# Fitting a minibinder to an Asgard SCP2 domain

An arginine projects from a helix at this binding site, with a methionine one turn to one side and a glutamate one turn to the other. It belongs to the target, an SCP2 domain-containing protein from the Asgard group.

Target sequence: MGNIDEVKKLIDDGAFEAENLPVFLGALQELAGESEDLQDELEDTEDVKIQFDVKDTIKAWIKIEDHELTAGEGEVDDPDVTLQMDEATGRGMFTGETDAASAYMQGDLKIVGEMAKAMKLRALIEIVAEELDIEFE

Starting minibinder, 90 residues: GELYTYMVRVDYKKPASRKDLRSMIRFIKKFLLDNGIEFLFLQAGKSKKRVSTLVLVDEEGEKKLKILMKMIREKGKDLGVKAEARLLAA

This is the structural model for those sequences.
Amino acid sequence: MGNIDEVKKLIDDGAFEAENLPVFLGALQELAGESEDLQDELEDTEDVKIQFDVKDTIKAWIKIEDHELTAGEGEVDDPDVTLQMDEATGRGMFTGETDAASAYMQGDLKIVGEMAKAMKLRALIEIVAEELDIEFE
Amino acid sequence: GELYTYMVRVDYKKPASRKDLRSMIRFIKKFLLDNGIEFLFLQAGKSKKRVSTLVLVDEEGEKKLKILMKMIREKGKDLGVKAEARLLAA
């Protein structure tokens, strides 16, 4: 649980930044292999490709195929949903300092593509947040 | 049918207790799940003066959001809660 513990410490210390995204992606893949709750939710999850674009900073993706989660840095082909934001907004949402729904309303977070597919990931996102001790205040 | 994205927003006059925020979040979540309404980012804001979520609804779901707004206002009336569902995109 090396990457999971590192992400938890970065979040707890308020030190998580875009350069730490590869550690976060590693933590997601570790959780997919270790978390029974995440594995159970993945069995109910349809295929989806999600692109993250943190402006001028980093791109990353998460892919669920055949109930398996993979993630990586860079671009994924033909994403179903793309989330676009600047670095400050992304950091704020990740640490809980920025309310994601408000960021979307203000245009600081853009969600392009199939909104319904993004909405169906809610339970997965909740499990990941719980496993990584990400608090929504 | 067509689907619409709304922001549901609950505003408190003063920072609410963690217990009150969790209670409101559970209440909203139960309503949305019971009515088959897809949602994302249901959370309290850091100031503890807001609970918000994005929801995806059809025309029947829009009527249910109006009911939810009334229920939220009643639940939070002692705390001076205001509730709004605002259309963001079709």
């Amino acid at each position: 649980m090396g990457n999971i513990d590192e992400v938890k410490k970065l979040i707890d210390d308020g030190a998580f930044e875009a350069e730490n995204l590869p550690v976060f992606l590693g933590a997601l893949q570790e959780l997919a292999g270790e978390s029974e709750d995440l594995q159970d939710e993945l069995e109910d999850t349809e295929d989806v490709k999600i692109q993250f674009d943190v402006k001028d900073t980093i791109k990353a993706w998460i892919k669920i195929e055949d109930h398996e989660l993979t993630a990586g840095e860079g671009e994924v082909d033909d994403p179903d949903v793309t989330l676009q934001m600047d670095e400050a907004t992304g950091r704020g949402m990740f640490t809980g300092e920025t309310d994601a729904a408000s960021a979307y309303m203000q245009g600081d977070l853009k969600i392009v593509g199939e909104m319904a597919k993004a909405m169906k990931l809610r339970a997965l996102i909740e499990i990941v947040a719980e496993e990584l001790d990400i608090e929504f205040e | 049918g067509e689907l619409y994205t709304y922001m549901v927003r609950v505003d408190y006059k003063k920072p609410a207790s963690r217990k009150d925020l969790r209670s409101m979040i559970r209440f909203i979540k139960k309503f949305l799940l019971d009515n088959g309404i897809e949602f994302l980012f249901l959370q309290a804001g850091k100031s503890k003066k807001r609970v918000s979520t994005l929801v995806l609804v059809d025309e029947e779901g829009e009527k249910k959001l109006k009911i939810l707004m009334k229920m939220i206002r009643e639940k939070g009336k002692d705390l001076g809660v205001k509730a709004e569902a605002r259309l963001l995109a079709a």

All structures and outcomes here come from prediction, and none is measured. Each variant is compared with its parent, the best design up to that point. Replacements always refer to the binder.

## The strands and loops

What happens with K46→M/L56→F, in a loop and the second strand? The variant ranks worse. Methionine gives up the lysine's salt bridge to target E97 for simple packing, while phenylalanine keeps target M119 but loses A116. New contacts elsewhere, including a salt bridge from binder E38 to target R122, apparently do not compensate.

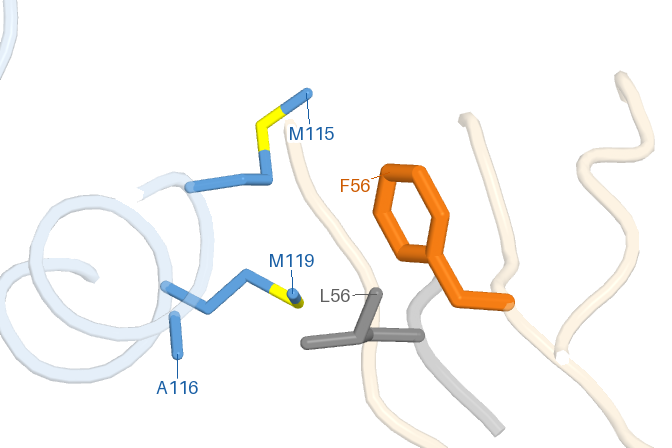
L56→F beside target M115, A116 and M119, with the old side chain gray, the new one orange and target residues blue. These views use one predicted model apiece and draw its polar contacts as dashes; a bond that most other predictions lack is treated as absent in the text.

How does the loop pair E38→W/F41→Q fare? It is predicted to be severely damaging. In the parent, E38 rests against target M119, and F41 against target A100 and L109. The variant cannot be placed reliably, so both the added bulk and the loss of a hydrophobic ring remain suspects.

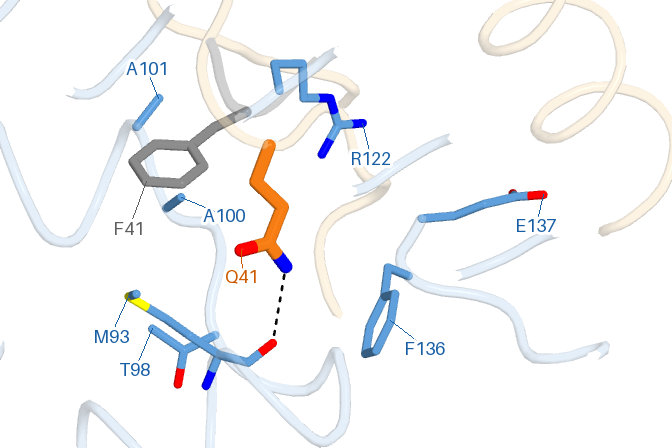
F41→Q with target M93, T98, A100, A101, R122, F136 and E137.

What about Q43→W alone, further along the loop? The calculation disfavors it. Glutamine lies against target D99 and hydrogen-bonds to the backbone of A100, whereas tryptophan only packs against A100. Exposed backbone offers polar groups, and this stretch probably suits an amide partner better.

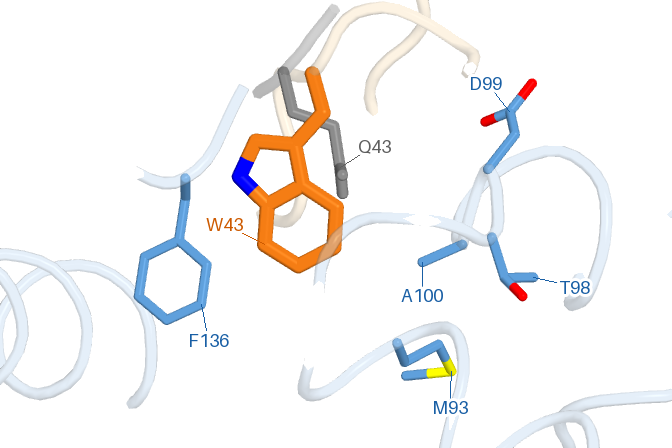
Q43→W with target M93, T98, D99, A100 and F136.

Does F39→Y/R73→E, in the loop and second helix, alter the ranking? It stays about level. Tyrosine keeps the ring against target R122 and adds a hydrogen bond to it, while binder position 73 makes no lasting contact with either charge. Neither replacement is kept.

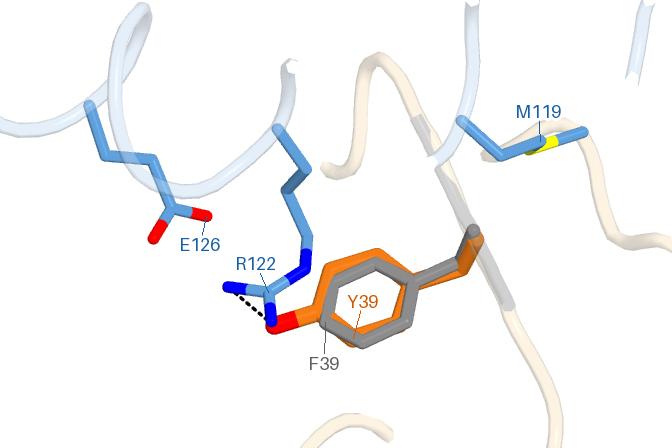
F39→Y beside target M119, R122 and E126.

Where does F41→I/L56→Y, in the loop and second strand, land? It ranks far worse. The parent's F41 and L56 meet nonpolar target residues, A100 and L109 for the first and A116 and M119 for the second. A branched isoleucine or a larger, more polar tyrosine may fit poorly, but no trustworthy arrangement emerges to show which.

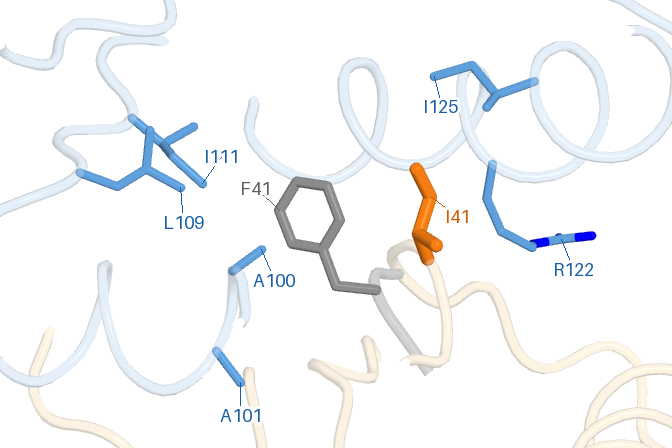
F41→I with target A100, A101, L109, I111, R122 and I125.

And T5→W/R50→H, on the first and second strands? This pair is strongly disfavored. Binder T5 only grazes target Y104 and M115, and R50 hydrogen-bonds to target S102. Tryptophan might crowd its neighbors, or histidine might fall short, though the variant's placement is too uncertain to tell.

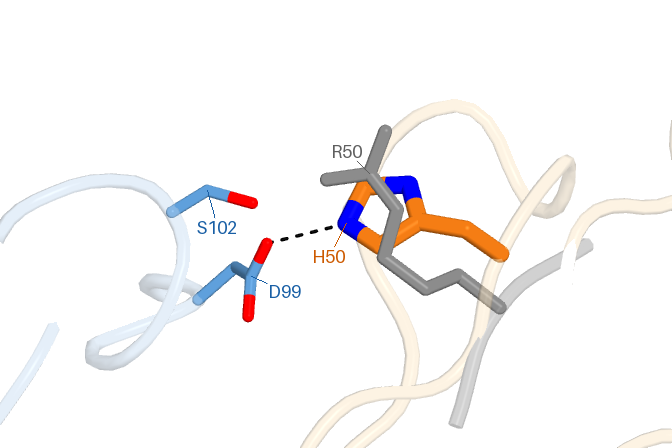
R50→H near target D99 and S102.

What does the loop replacement F39→Y do by itself? It is predicted to be tolerated, without clear benefit, and the parent stays. The ring still meets target R122, and tyrosine adds hydrogen bonds to R122 and E126. Such bonds compete with water, which may explain why they earn so little.

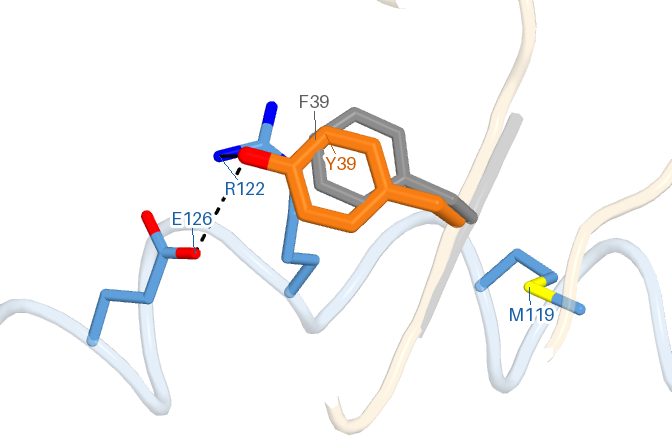
F39→Y with target M119, R122 and E126.

## The first helix and third strand

What follows from reversing a charge in the first helix with K29→E? The design ranks far worse. Lysine forms a salt bridge with target E126, though it also lies near the positive R122. Glutamate instead puts a negative charge beside E126, suggesting that this acidic neighbor sets the position's preference.

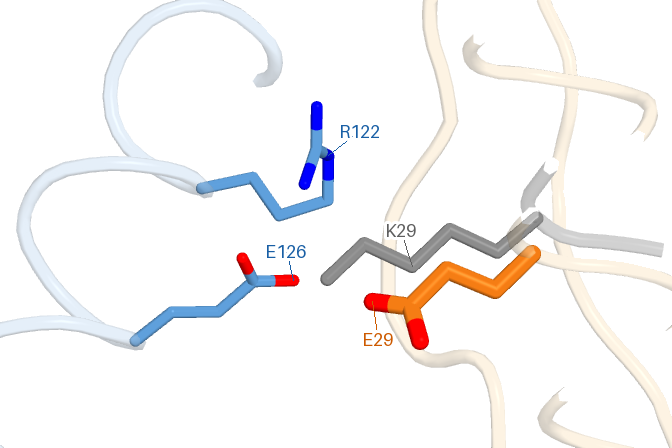
K29→E near target R122 and E126.

How is L33→R/L88→I, in the first helix and third strand, received? It is predicted to be damaging. Arginine brings a like charge near target R122, which the leucine only brushes. Isoleucine at 88 keeps target Y104 but lets go of M105, so either repulsion or lost packing could be responsible.

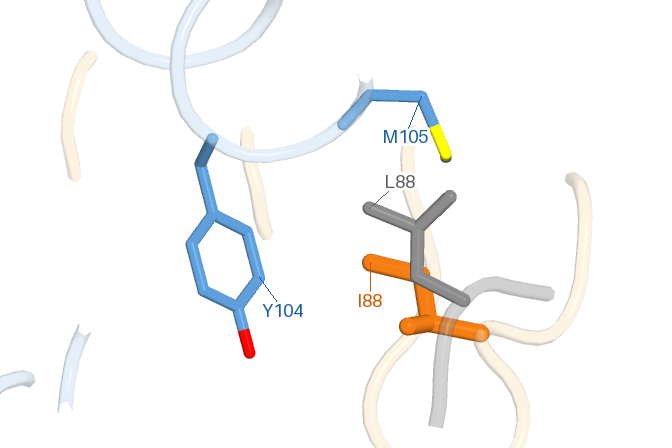
L88→I beside target Y104 and M105.

Does L21→R, in the first helix, make a difference? The ranking hardly moves, and the replacement is set aside. Leucine has no consistent partner, whereas arginine forms a salt bridge with target E137. That residue ends the target sequence, where mobility may limit what a charge pair is worth.

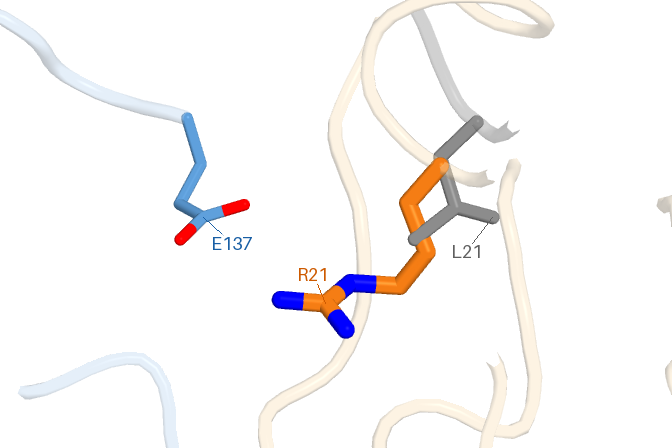
L21→R near target E137.

What comes of F39→Y/R86→I, in the loop and third strand? It ranks better and becomes the parent. Y39 stays against target R122 and hydrogen-bonds to E126, while I86 only skims target M105, which the arginine packs against. Since F39→Y alone is neutral, the gain seems to need R86→I, by itself or with the tyrosine. The contacts do not show why.

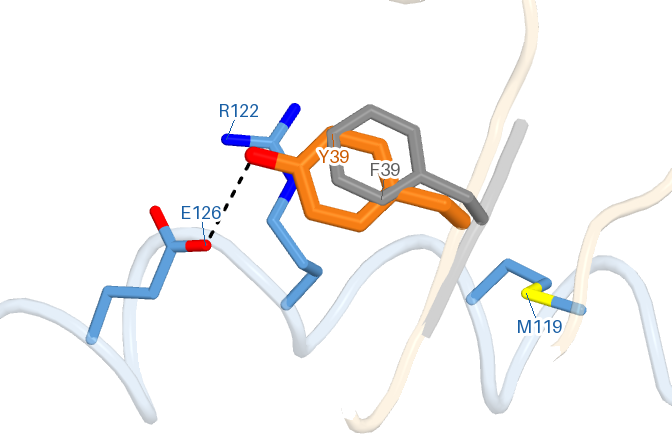
F39→Y alongside target M119, R122 and E126.

## Along the target's last helix and tail

What if R22→K/Y39→F alters the first helix and restores the loop's phenylalanine? The pair is predicted to be tolerated, ranking about the same, and the parent is retained. Lysine settles against target E137, which the arginine scarcely reaches. Phenylalanine keeps target R122 but drops the bond to E126, again suggesting that the hydroxyl contributes little.

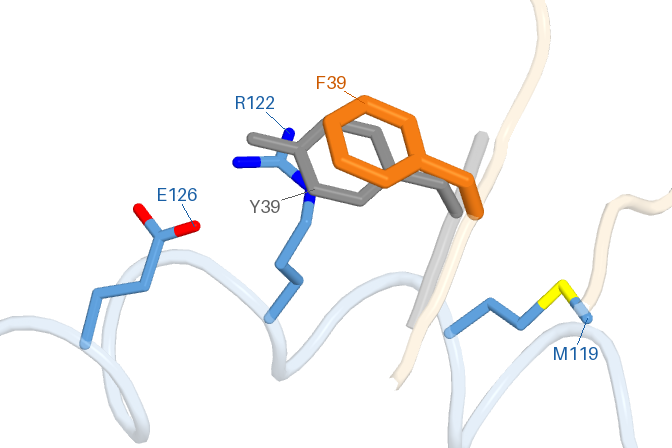
Y39→F beside target M119, R122 and E126.

How does the calculation judge L40→I/L56→A, in the loop and second strand? It disfavors the pair heavily. Both positions still touch target M119, but isoleucine trades target A118 and R122 for I125, and alanine loses M115 and A116. A salt bridge from binder E38 to target K120 also disappears. Thinner packing along this target helix is a plausible cause, though the two replacements cannot be separated.

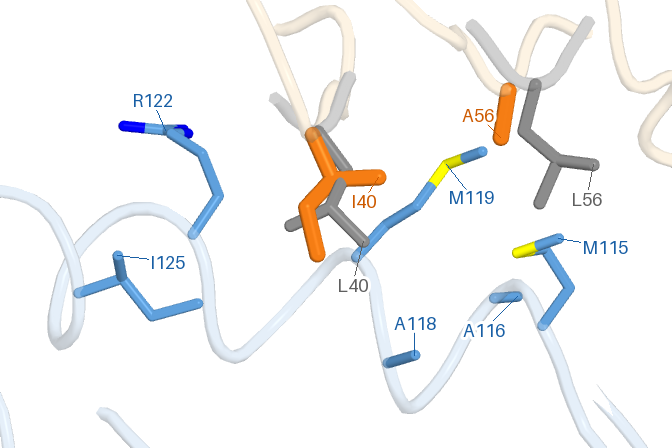
L40→I/L56→A with target M115, A116, A118, M119, R122 and I125.

Where does K29→R/K48→G, in the first helix and a loop, rank? It is predicted to be advantageous, and both replacements are carried forward. Arginine preserves the salt bridge to target E126, against which binder Y39 now also packs. Glycine removes a faint contact with target E137. The arginine's broader charged group or the loop's added freedom could explain the gain.

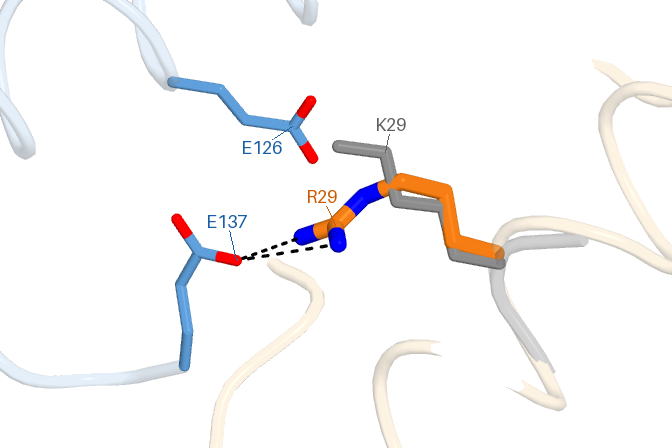
K29→R near target E126 and E137.

What is the effect of L40→W in the loop? The variant ranks far worse. Tryptophan retains target A118, M119 and R122 and also reaches L83, I111 and I125, while binder Y39 stops packing against target E126. These contacts do not explain so large a drop, although the bulky ring may strain the fit.

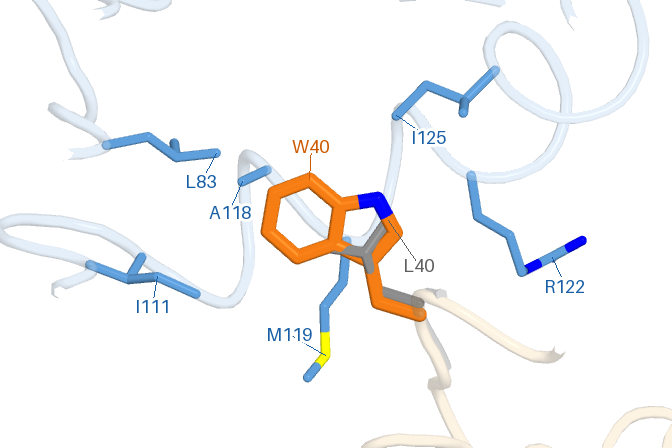
L40→W among target L83, I111, A118, M119, R122 and I125.

## The central loop and second strand

How does G45→P, in the loop, turn out? It is favored by the calculation and joins the parent. Glycine has no regular contact, but proline leans on target D99, and binder K46 gains a hydrogen bond from its backbone to that of target G96. Proline restricts backbone rotation, so it may hold the loop in a suitable shape.

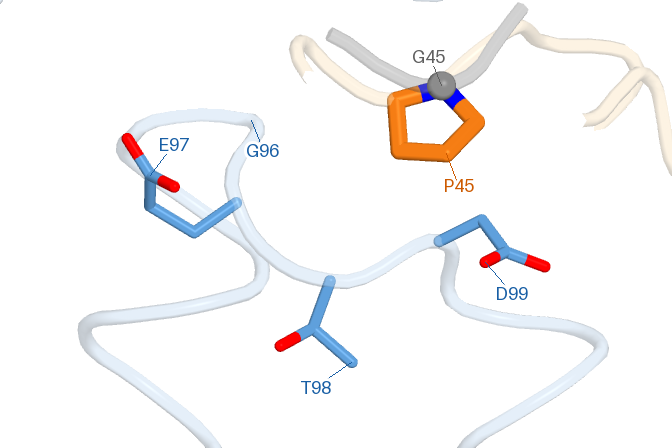
G45→P beside target G96, E97, T98 and D99.

What about shortening a loop side chain with E38→D? The result is essentially unchanged, and E38 stays. Both acids rest against target M119, so that contact appears not to need the extra length.

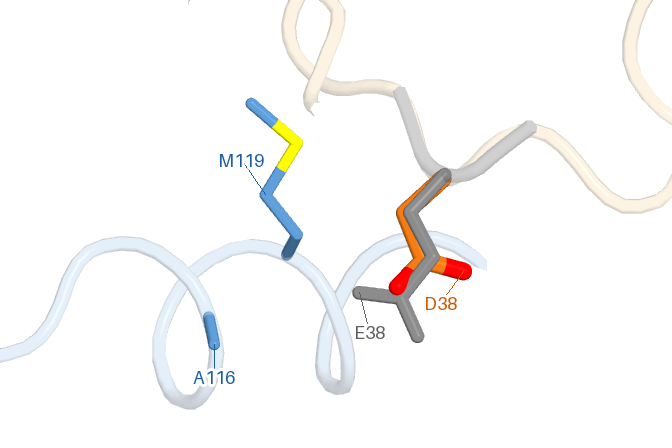
E38→D near target A116 and M119.

And how does L56→W do on the second strand? It ranks worse. Tryptophan keeps target M115 and M119 but loses A116, even as binder F41 picks up target I111. The phenylalanine and alanine variants also lose A116, which suggests that leucine's size and shape suit this spot.

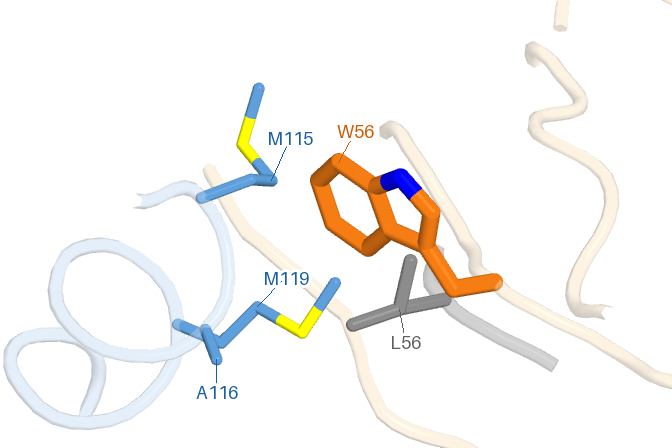
L56→W beside target M115, A116 and M119.

## The whole interface

The best design carries K29→R/F39→Y/G45→P/K48→G/R86→I. It ranks far better than the start, and its interface is predicted with confidence.

Final sequence: GELYTYMVRVDYKKPASRKDLRSMIRFIRKFLLDNGIEYLFLQAPKSGKRVSTLVLVDEEGEKKLKILMKMIREKGKDLGVKAEAILLAA

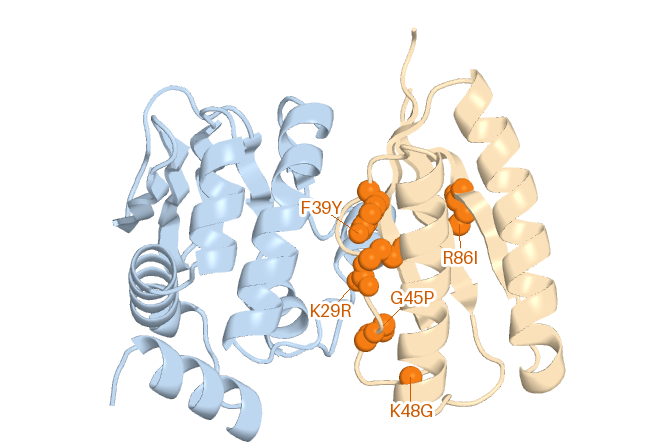
The final complex, with the target pale blue, the binder pale orange and side chains that differ from the start as orange spheres.

The predictions favor a closely fitted hydrophobic center. Binder leucines 40 and 56 share target M119, with L40 also meeting A118 and R122 and L56 meeting M115 and A116. Binder F41 covers target A100, while binder M7, L54 and L88 spread over the target patch of A101, Y104 and M105. At binder position 39, either phenylalanine or tyrosine serves against target R122.

Around that center, the calculation prefers a positive side chain at binder position 29 facing target E126, glutamine at 43 for the backbone of target A100, and proline at 45 against target D99. Binder K46, R50 and S52 supply further modelled hydrogen bonds.

The predictions argue against glutamate at binder position 29 and tryptophan at 40, 43 or 56. Paired replacements also suggest caution about changing binder F41 or shrinking L56. Throughout, a suitable shape and charge appear to count for more than extra contacts.